# A nanobody against a Bacterioplanes sanyensis dehydrogenase

Target, a dehydrogenase from Bacterioplanes sanyensis (possibly a single domain of it): MSYVLTSRTQYHVELLQQLQQRLQKASEVVPAATLEALEEIIVALQHQQPHAHELGQDWLSTLATHQPQLVPAIERDLFWFFGGSCLHTLTDEEIESFQQLDEQADEAEQAGQPFDRTAVRKALLSR

Starting nanobody (both chains are numbered sequentially, with no antibody scheme): DVQLQASGGGSVQAGGSLRLSCVASQNMYSFTMMGWYRQVPGSQRERVALINVRGNSYAGSVEGRFTISRDNAKNSIYLQMNNLKPEDSAVYYCRAMDRGAYWGQGTQVTVSS

Co-folded model of the target and the binder:
């Protein structure tokens, strides 16, 4: 029985899937274990497994520490989404913008209003 | 299954205090966005307090009276509610906003004049 993901989670799953495609094109320089773990994280998020965020946080923070040449290929949103030690990679300005983005998303949800995450993100991060 | 259990509600006279607790069934060390919400029947849910990496924020109606806090060792967040008013009467819920949308049962706060 499938379970409907929140729009926030679906948005970030799509970013992860786009990242997966980029890393697969560079498979000669990306370890196979790195790609396997990314697939596990995507599947865990899609199935709403409670450990999914911890898997992603550990994966991303380890990647940023040990393979920093890959960091430019990773959407900044993912460091915010997984949080914890991943926040180390973001600037104070980015953290403020992502915090405001999710606060506005939550306000829209409480008001029963639609929320265009892409448009609001663009406005907040282009300042 | 991430479950958040709110407790500590009750009845109190105006001007009194209550402390609400919310305990997670799982390690919440990496949770980055958690909040307290309230709802009266027939109204939309209102966020009253938020704790995040850059600090805390509050709804204007509770600022200066309510304090959100976090204790990772106990897997808990708290809402200290001081100088309570009748309009604070509601069912209070906690939520880890970065971990899903399940609201649970909440805890009733009733403030009598």
């Amino acid at each position: 029985m499938s379970y409907v993901l929140t729009s926030r989670t679906q948005y970030h799953v799509e970013l992860l899937q786009q990242l997966q495609q980029r890393l697969q094109k560079a498979s000669e320089v990306v370890p196979a274990a790195t790609l396997e773990a990314l697939e596990e994280i995507i599947v865990a998020l899609q199935h709403q497994q409670p450990h999914a965020h911890e898997l992603g946080q550990d994966w991303l923070s380890t990647l940023a520490t040990h393979q920093p040449q890959l960091v430019p290929a990773i959407e900044r949103d993912l460091f915010w989404f997984f949080g914890g030690s991943c926040l180390h990679t973001l600037t104070d300005e980015e953290i403020e913008s992502f915090q405001q983005l999710d606060e506005q998303a939550d306000e829209a949800e409480q008001a029963g209003q639609p929320f265009d995450r892409t448009a609001v993100r663009k406005a907040l991060l282009s300042r | 299954d991430v479950q958040l259990q709110a407790s500590g509600g009750g009845s109190v006279q105006a001007g009194g205090s209550l402390r609400l607790s919310c305990v997670a069934s799982q390690n919440m060390y990496s949770f980055t966005m958690m909040g307290w919400y309230r709802q009266v029947p027939g109204s939309q849910r209102e966020r009253v307090a938020l704790i995040n990496v850059r600090g805390n924020s509050y709804a204007g109606s509770v600022e200066g009276r309510f304090t959100i806090s976090r204790d990772n060792a106990k897997n808990s967040i708290y809402l200290q509610m001081n100088n309570l008013k009748p309009e604070d009467s509601a069912v209070y819920y906690c939520r880890a906003m970065d971990r899903g949308a399940y609201w649970g049962q909440g805890t009733q706060v009733t403030v009598s004049s």

Every structure and binding outcome here comes from prediction rather than measurement.

## Across the nanobody's loops

The mutant carrying p.Ser30Asp, p.Thr32Ile, p.Leu50Ile and p.Ala101Ile shows greatly reduced predicted binding compared with the starting design, our template. In the template, Ser30 and Thr32 of CDR1 graze the target near Gly84, Leu50 of CDR2 rests against target Glu103, and Ala101 of CDR3 brushes target Thr6. The mutant cannot be placed reliably, so there are no new contacts to explain the loss, and the template stays.

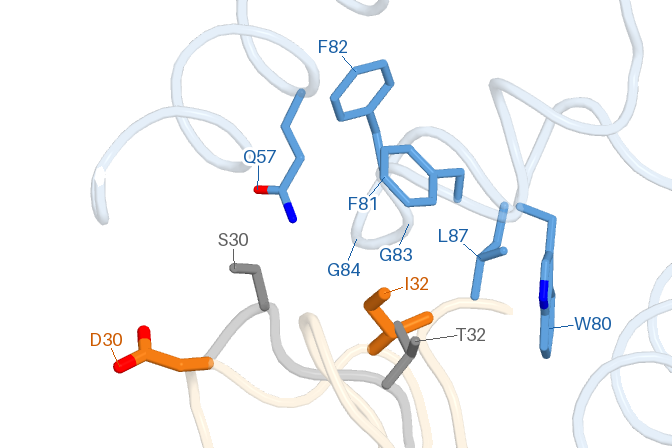
Mutations p.Thr32Ile and p.Ser30Asp near target Gln57, Trp80 and Gly84, with old side chains gray, new ones orange and target residues blue. The close-ups each come from a single predicted structure, whose polar contacts are dashed; the discussion ignores those that don't recur across predictions.

With p.Tyr29Asp, p.Gly55Asn, p.Asp98Arg and p.Arg99Gly, predicted binding goes up. In CDR3, Arg98 takes over from Arg99 against target His53 and hydrogen-bonds to the backbone of target Pro50, while Gly99 uses its own backbone to bond to target Arg8. Asp29 gains a backbone bond to target Gln57, and Asn55 makes only light contact. The whole nanobody shifts, settling its Thr32 against target Trp80 and pulling its Tyr37 off target Asp106. No single mutation can take the credit, and all four enter the template.

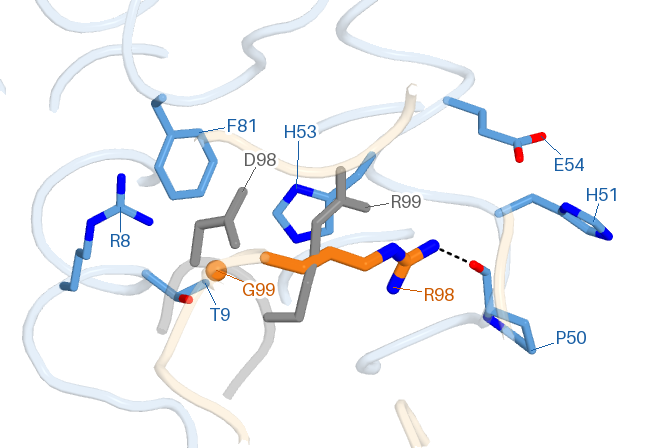
Mutations p.Arg99Gly and p.Asp98Arg near target Arg8, Pro50 and His53.

Next, p.Gly100Pro with p.Ala101Ser gives a better predicted binder. Position 100 trades faint contact with target Thr6 and Thr9 for faint contact with Arg8 and His53, and position 101 has no lasting contact before or after. The backbone bond to target Gln57 passes from Asp29 to Ser30. Proline may stiffen CDR3 usefully, but the contacts do not explain the gain. Both mutations are kept.

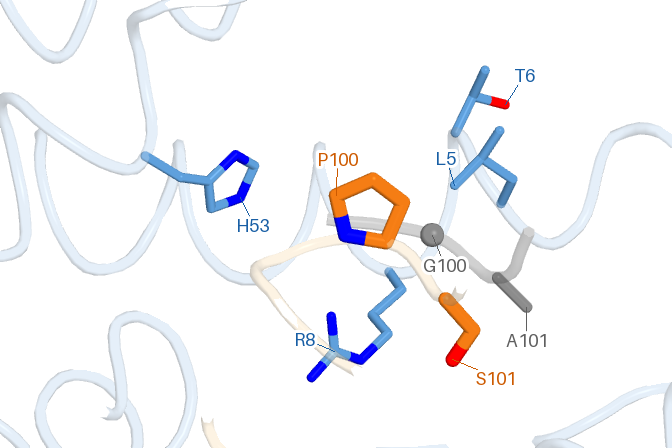
Mutations p.Gly100Pro and p.Ala101Ser near target Thr6, Arg8 and His53.

## CDR2 and the target surface around Leu87

Combining p.Val53Ile with p.Pro100Gln seems to help predicted binding. Valine at CDR2 position 53 lies against target Leu87, and isoleucine, one carbon larger, reaches His88 as well. Gln100 only skims target Thr6 and Arg8, but nearby Gly99 gains a backbone bond to target His53. Either loop could be responsible, and this mutant becomes the template.

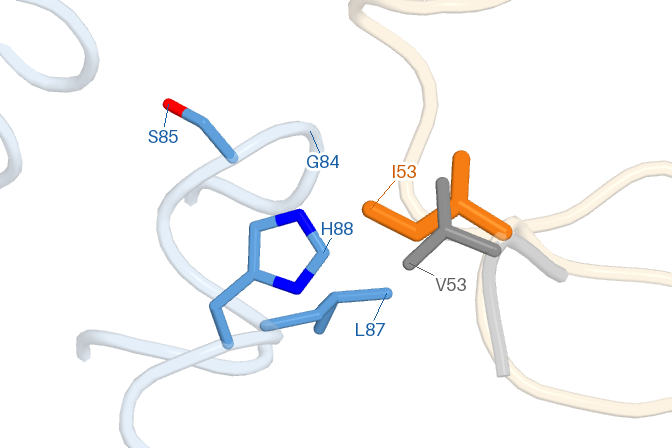
Mutation p.Val53Ile beside target Leu87 and His88.

Relative to the template, p.Leu50Pro with p.Asn52His makes the predicted interaction much weaker. Leu50 covers target Gln99 and Glu103, whereas proline hardly reaches Gln99. His52 gives up asparagine's contact with target Leu87 for packing against Ile95 and a hydrogen bond to Gln99. Proline lacks a backbone NH and may distort the strand leading into CDR2, though the pair cannot be separated. Neither is kept.

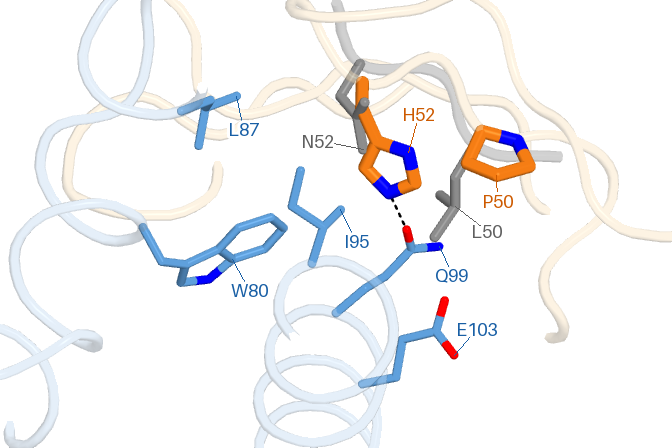
Mutations p.Asn52His and p.Leu50Pro near target Leu87, Ile95, Gln99 and Glu103.

The p.Leu50Ile, p.Ile53Val mutant shows essentially unchanged predicted binding, so the template stands. Ile50 keeps target Gln99 but loses Glu103, and Val53 keeps target Leu87 but loses His88. Both positions appear to accept similar aliphatic side chains. The result also cautions against crediting the earlier gain to the His88 contact alone.

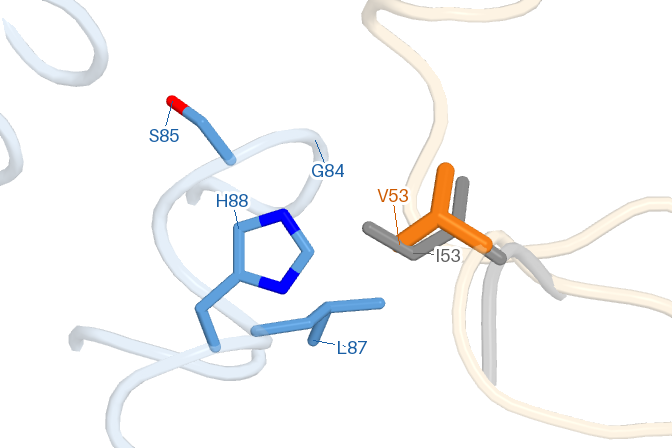
Mutation p.Ile53Val beside target Leu87 and His88.

With p.Ser30Phe and p.Arg54Asp, predicted binding drops sharply, and both are discarded. In the template, Ser30 bonds through its backbone to target Gln57. Arg54 of CDR2 hydrogen-bonds to the backbone of target Leu87 and Leu90, forms a salt bridge with Asp92 and lies along Ile95. Aspartate would bring a short, negative side chain to this acidic site. That is a plausible cause, but the mutant has no dependable pose, and Phe30 may contribute.

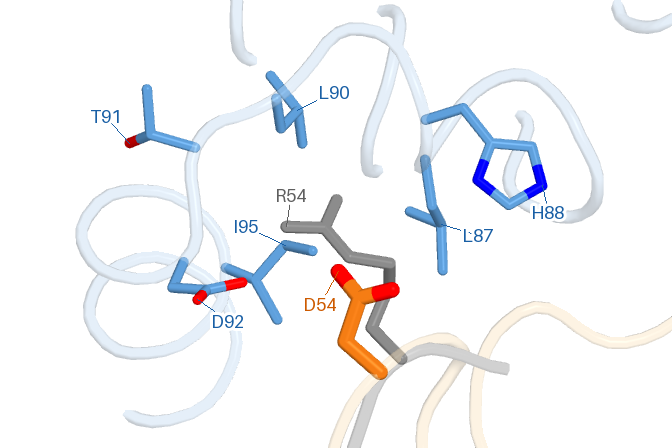
Mutation p.Arg54Asp, laid onto the template's pose, near target Leu87, Leu90, Asp92 and Ile95.

## Around target Arg8 and His53

Pairing p.Arg95Thr with p.Gly99Glu in CDR3 gives a worse predicted binder. Threonine loses the salt bridge from Arg95 to target Glu103. Glu99 keeps the backbone bond to target Arg8, exchanges the one to His53 for one to Thr9, and presses against Phe81. In CDR1, Phe31 loses its backbone pairing with target Gly84, hinting that a side chain at position 99 may disturb the neighboring loop. The template is retained.

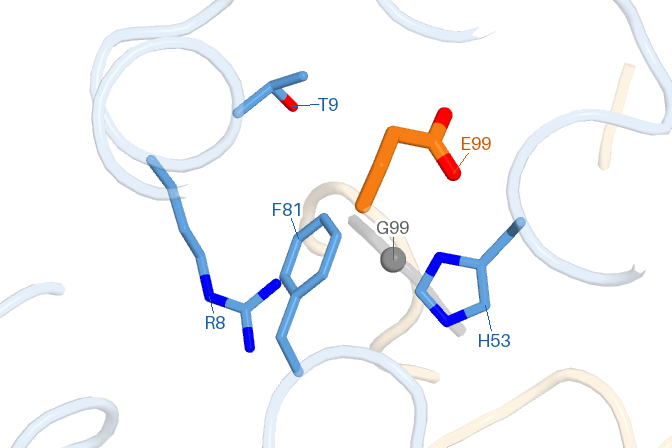
Mutation p.Gly99Glu among target Arg8, Thr9, His53 and Phe81.

On its own, p.Thr32Glu seems to hurt predicted binding badly and is dropped. Thr32 sits against target Trp80 and hydrogen-bonds to the backbone of Trp80 and Phe81. Glutamate instead forms a salt bridge with target Arg8, bonds to His53 and leans on Phe81, while nanobody Phe31 loses its pairing with target Gly84. The new contacts sound attractive, but a long, charged side chain probably cannot replace the close fit of a small hydroxyl-bearing one.

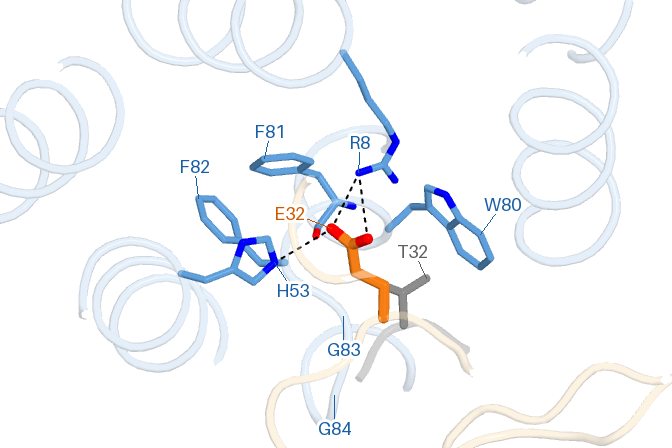
Mutation p.Thr32Glu among target Arg8, His53, Trp80 and Phe81.

Against the template, p.Met97Tyr with p.Arg98Asn makes the predicted interaction far weaker. Met97 packs against target Arg8 and Asp102, and tyrosine hydrogen-bonds to them instead. Asn98 replaces arginine's packing against target His53 with a backbone bond, while Gly99 loses its own bond there. Polar groups must shed water to pair up, so these bonds may not repay the lost packing. Neither mutation is carried forward.

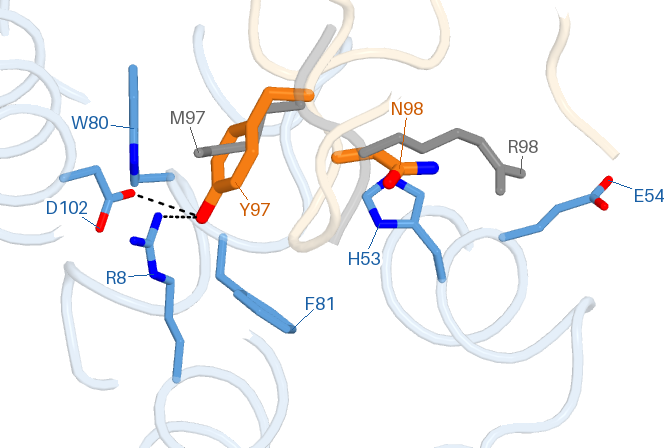
Mutations p.Met97Tyr and p.Arg98Asn near target Arg8, His53 and Asp102.

## Polar contacts of the three loops

The p.Asn52Pro, p.Arg54Lys mutant shows greatly reduced predicted binding and is set aside. No reliable pose emerges to compare with the template, where Asn52 touches target Leu87 and Arg54 spans the site around target Asp92. Lysine keeps the charge but lacks arginine's broad, hydrogen-bonding guanidinium group. Proline could equally have bent CDR2, so the cause remains open.

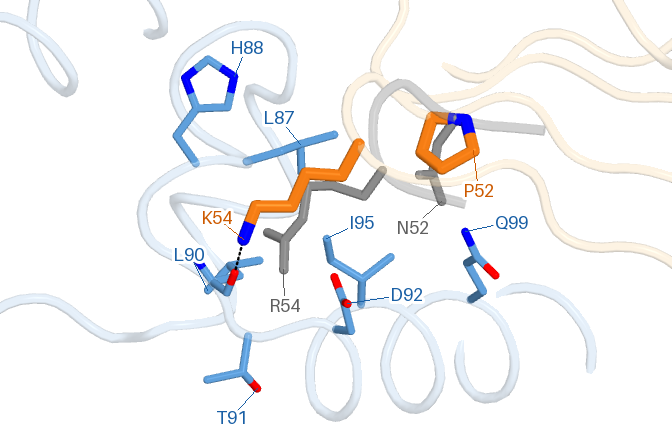
Mutations p.Arg54Lys and p.Asn52Pro near target Leu87, Leu90, Asp92 and Ile95.

With p.Ser30Thr and p.Arg95Lys, predicted binding stays about level, and so the template is unchanged. Thr30 preserves the bond to target Gln57, as one might expect of a contact made by the backbone. Lys95 loses the salt bridge to target Glu103 at no evident cost. That bridge therefore looks dispensable, which casts more suspicion on Glu99 in the earlier p.Arg95Thr, p.Gly99Glu mutant.

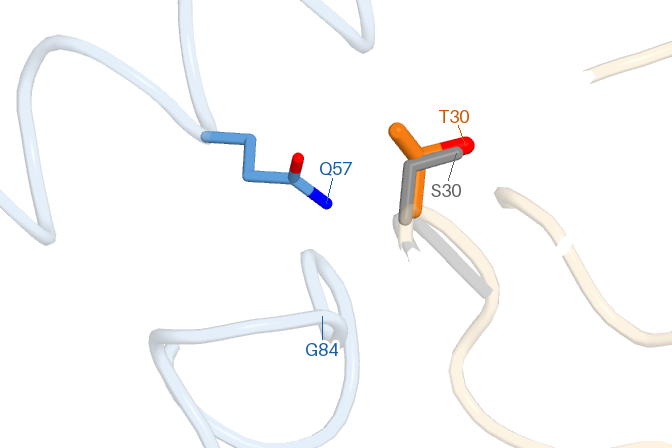
Mutation p.Ser30Thr beside target Gln57 and Gly84.

## CDR1, CDR3 and the surface around target Trp80

The single mutation p.Met33Phe gives a better predicted binder and joins the template. Methionine at this CDR1 position only brushes target Glu103, whereas phenylalanine packs against Trp80, Gln99 and Asp102. A broad, rigid ring probably fills space that methionine leaves open. The gain comes even though nanobody Ser57 and Gly99 lose hydrogen bonds to target Gln99 and His53, respectively.

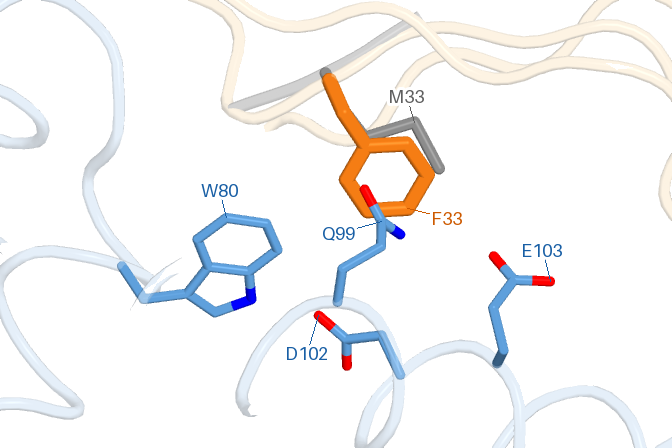
Mutation p.Met33Phe near target Trp80, Gln99, Asp102 and Glu103.

At the same position, p.Phe33Ser seems to hurt predicted binding. Serine scarcely reaches target Trp80 and Gln99 and loses Asp102. Farther off, the nanobody's framework Arg45 loses its salt bridge to target Asp106 and its backbone bond to Gln110. This supports the idea that the ring's bulk helps seat the nanobody, and Phe33 stays.

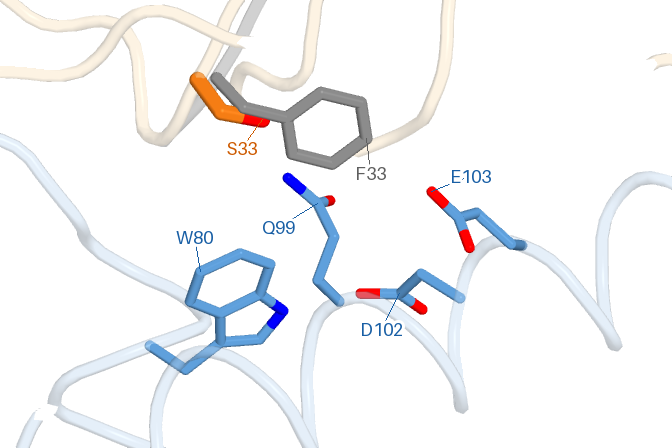
Mutation p.Phe33Ser near target Trp80, Gln99, Asp102 and Glu103.

Relative to the template, p.Arg98Tyr makes the predicted interaction neither stronger nor weaker, and Arg98 remains. Tyrosine lies against target His53 as arginine does. Both offer a large, flat group, so surface seems to matter more than positive charge at this CDR3 position.

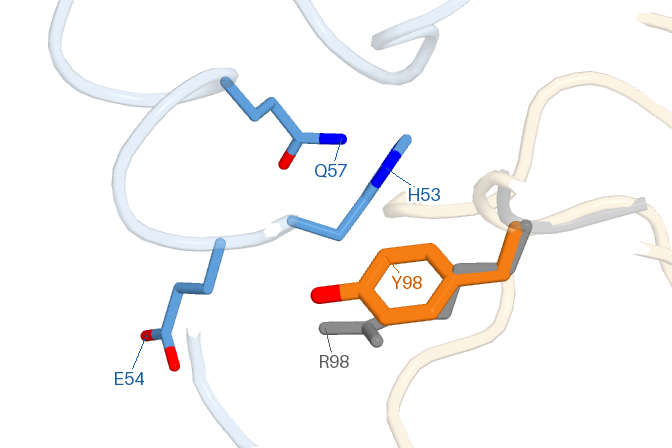
Mutation p.Arg98Tyr near target His53, Glu54 and Gln57.

The p.Ser30Ile, p.Thr32Ser mutant shows reduced predicted binding and is not adopted. Ser32 keeps threonine's packing and hydrogen bond with target Trp80. Ile30, however, loses the backbone bond to target Gln57 and makes only glancing contacts, and Phe31 comes unpaired from target Gly84. The contacts point toward isoleucine displacing CDR1, although threonine's missing methyl group could also matter.

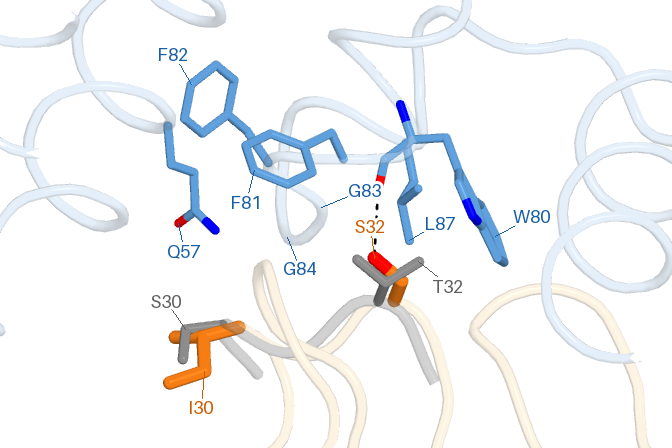
Mutations p.Thr32Ser and p.Ser30Ile near target Gln57, Trp80 and Gly84.

With p.Ser30Arg and p.Phe33Tyr, predicted binding holds roughly steady. Arg30 keeps the backbone bond to target Gln57 and adds salt bridges to Glu54 and Asp58. Tyr33 preserves the ring's packing and adds a hydrogen bond to target Asp102. Meanwhile, nanobody Leu50 and Arg95 lose packing against target Glu103 and Asp106. Those losses, or the cost of shedding water, may cancel the additions. The template stays.

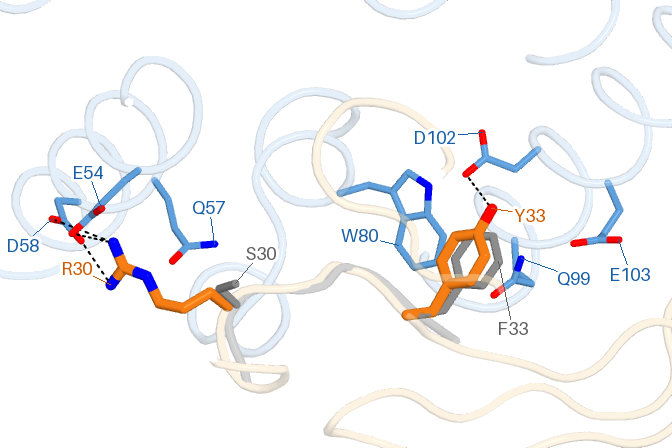
Mutations p.Ser30Arg and p.Phe33Tyr near target Glu54, Gln57, Asp58, Trp80 and Asp102.

Together, p.Ser30Asn, p.Phe33Asn, p.Arg54Phe and p.Gly99Tyr give a far worse predicted binder and are discarded. Asn30 keeps the bond to target Gln57 and adds one to Glu54, and Tyr99 keeps target Arg8 while reaching Leu45, Gln49 and His53. But Asn33 replaces the ring's packing with a hydrogen bond to target Gln99, and Phe54 lies against target Ser85, Leu87 and His88 without arginine's polar bonds. The nanobody shifts position. The losses at positions 33 and 54 are plausible causes, though neither is isolated here.

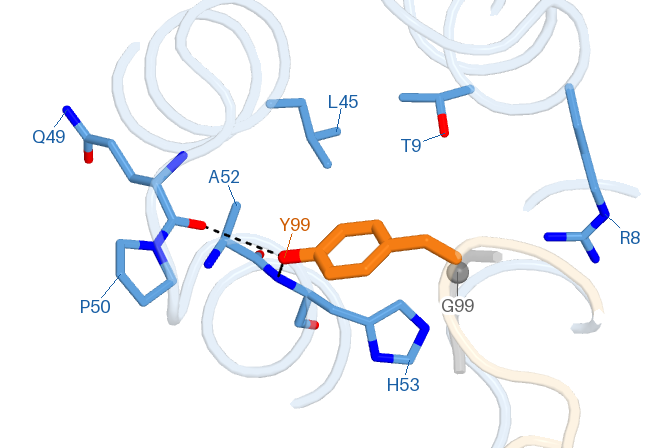
Mutation p.Gly99Tyr near target Arg8, Leu45, Gln49 and His53.

## What this target wants from a binder

The best design is the template established by p.Met33Phe. It also carries p.Tyr29Asp, p.Val53Ile, p.Gly55Asn, p.Asp98Arg, p.Arg99Gly, p.Gly100Gln and p.Ala101Ser. It is predicted to bind far better than the starting nanobody, with a confidently modelled interface.

Its sequence: DVQLQASGGGSVQAGGSLRLSCVASQNMDSFTFMGWYRQVPGSQRERVALINIRNNSYAGSVEGRFTISRDNAKNSIYLQMNNLKPEDSAVYYCRAMRGQSYWGQGTQVTVSS

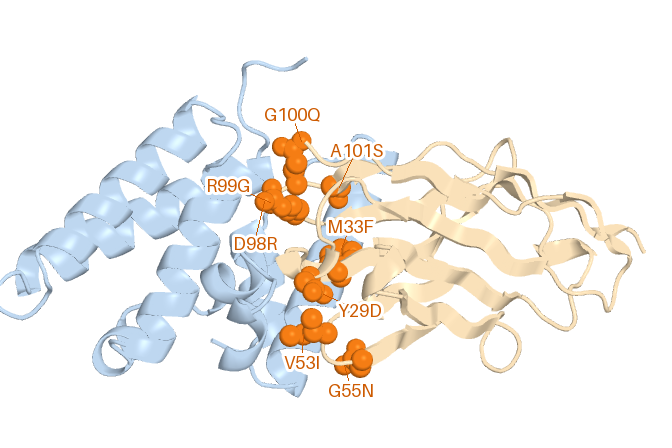
The whole final complex, with the target pale blue, the nanobody pale orange and side chains that differ from the start as orange spheres.

In CDR1, the predictions favor an aromatic ring at position 33 against target Trp80, Gln99 and Asp102, and a small hydroxyl-bearing residue at position 32, with threonine the best supported. Single mutations back both preferences. Position 30 accepts serine, threonine or arginine, each preserving the backbone bond to target Gln57. Every mutant seen to lose the backbone pairing of Phe31 with target Gly84 fares worse.

In CDR2, they favor aliphatic residues at positions 50 and 53, against target Gln99 and Leu87, and arginine at position 54 beside target Asp92. Every mutant replacing that arginine fares far worse, though always alongside other mutations.

In CDR3, they favor arginine or tyrosine at position 98 against target His53 and, more tentatively, Met97 and Gly99 against target Arg8. Nanobody Tyr37, Arg45, Arg47 and Arg95 meet the acidic target helix bearing Glu103 and Asp106. Only Arg95 among them is varied, and lysine serves about as well.

The predictions argue against glutamate at position 32, a small side chain at position 33 and, less directly, proline at position 50 or 52. They also warn against judging a mutant by its new hydrogen bonds and salt bridges, which repeatedly fail to make up for a lost close fit.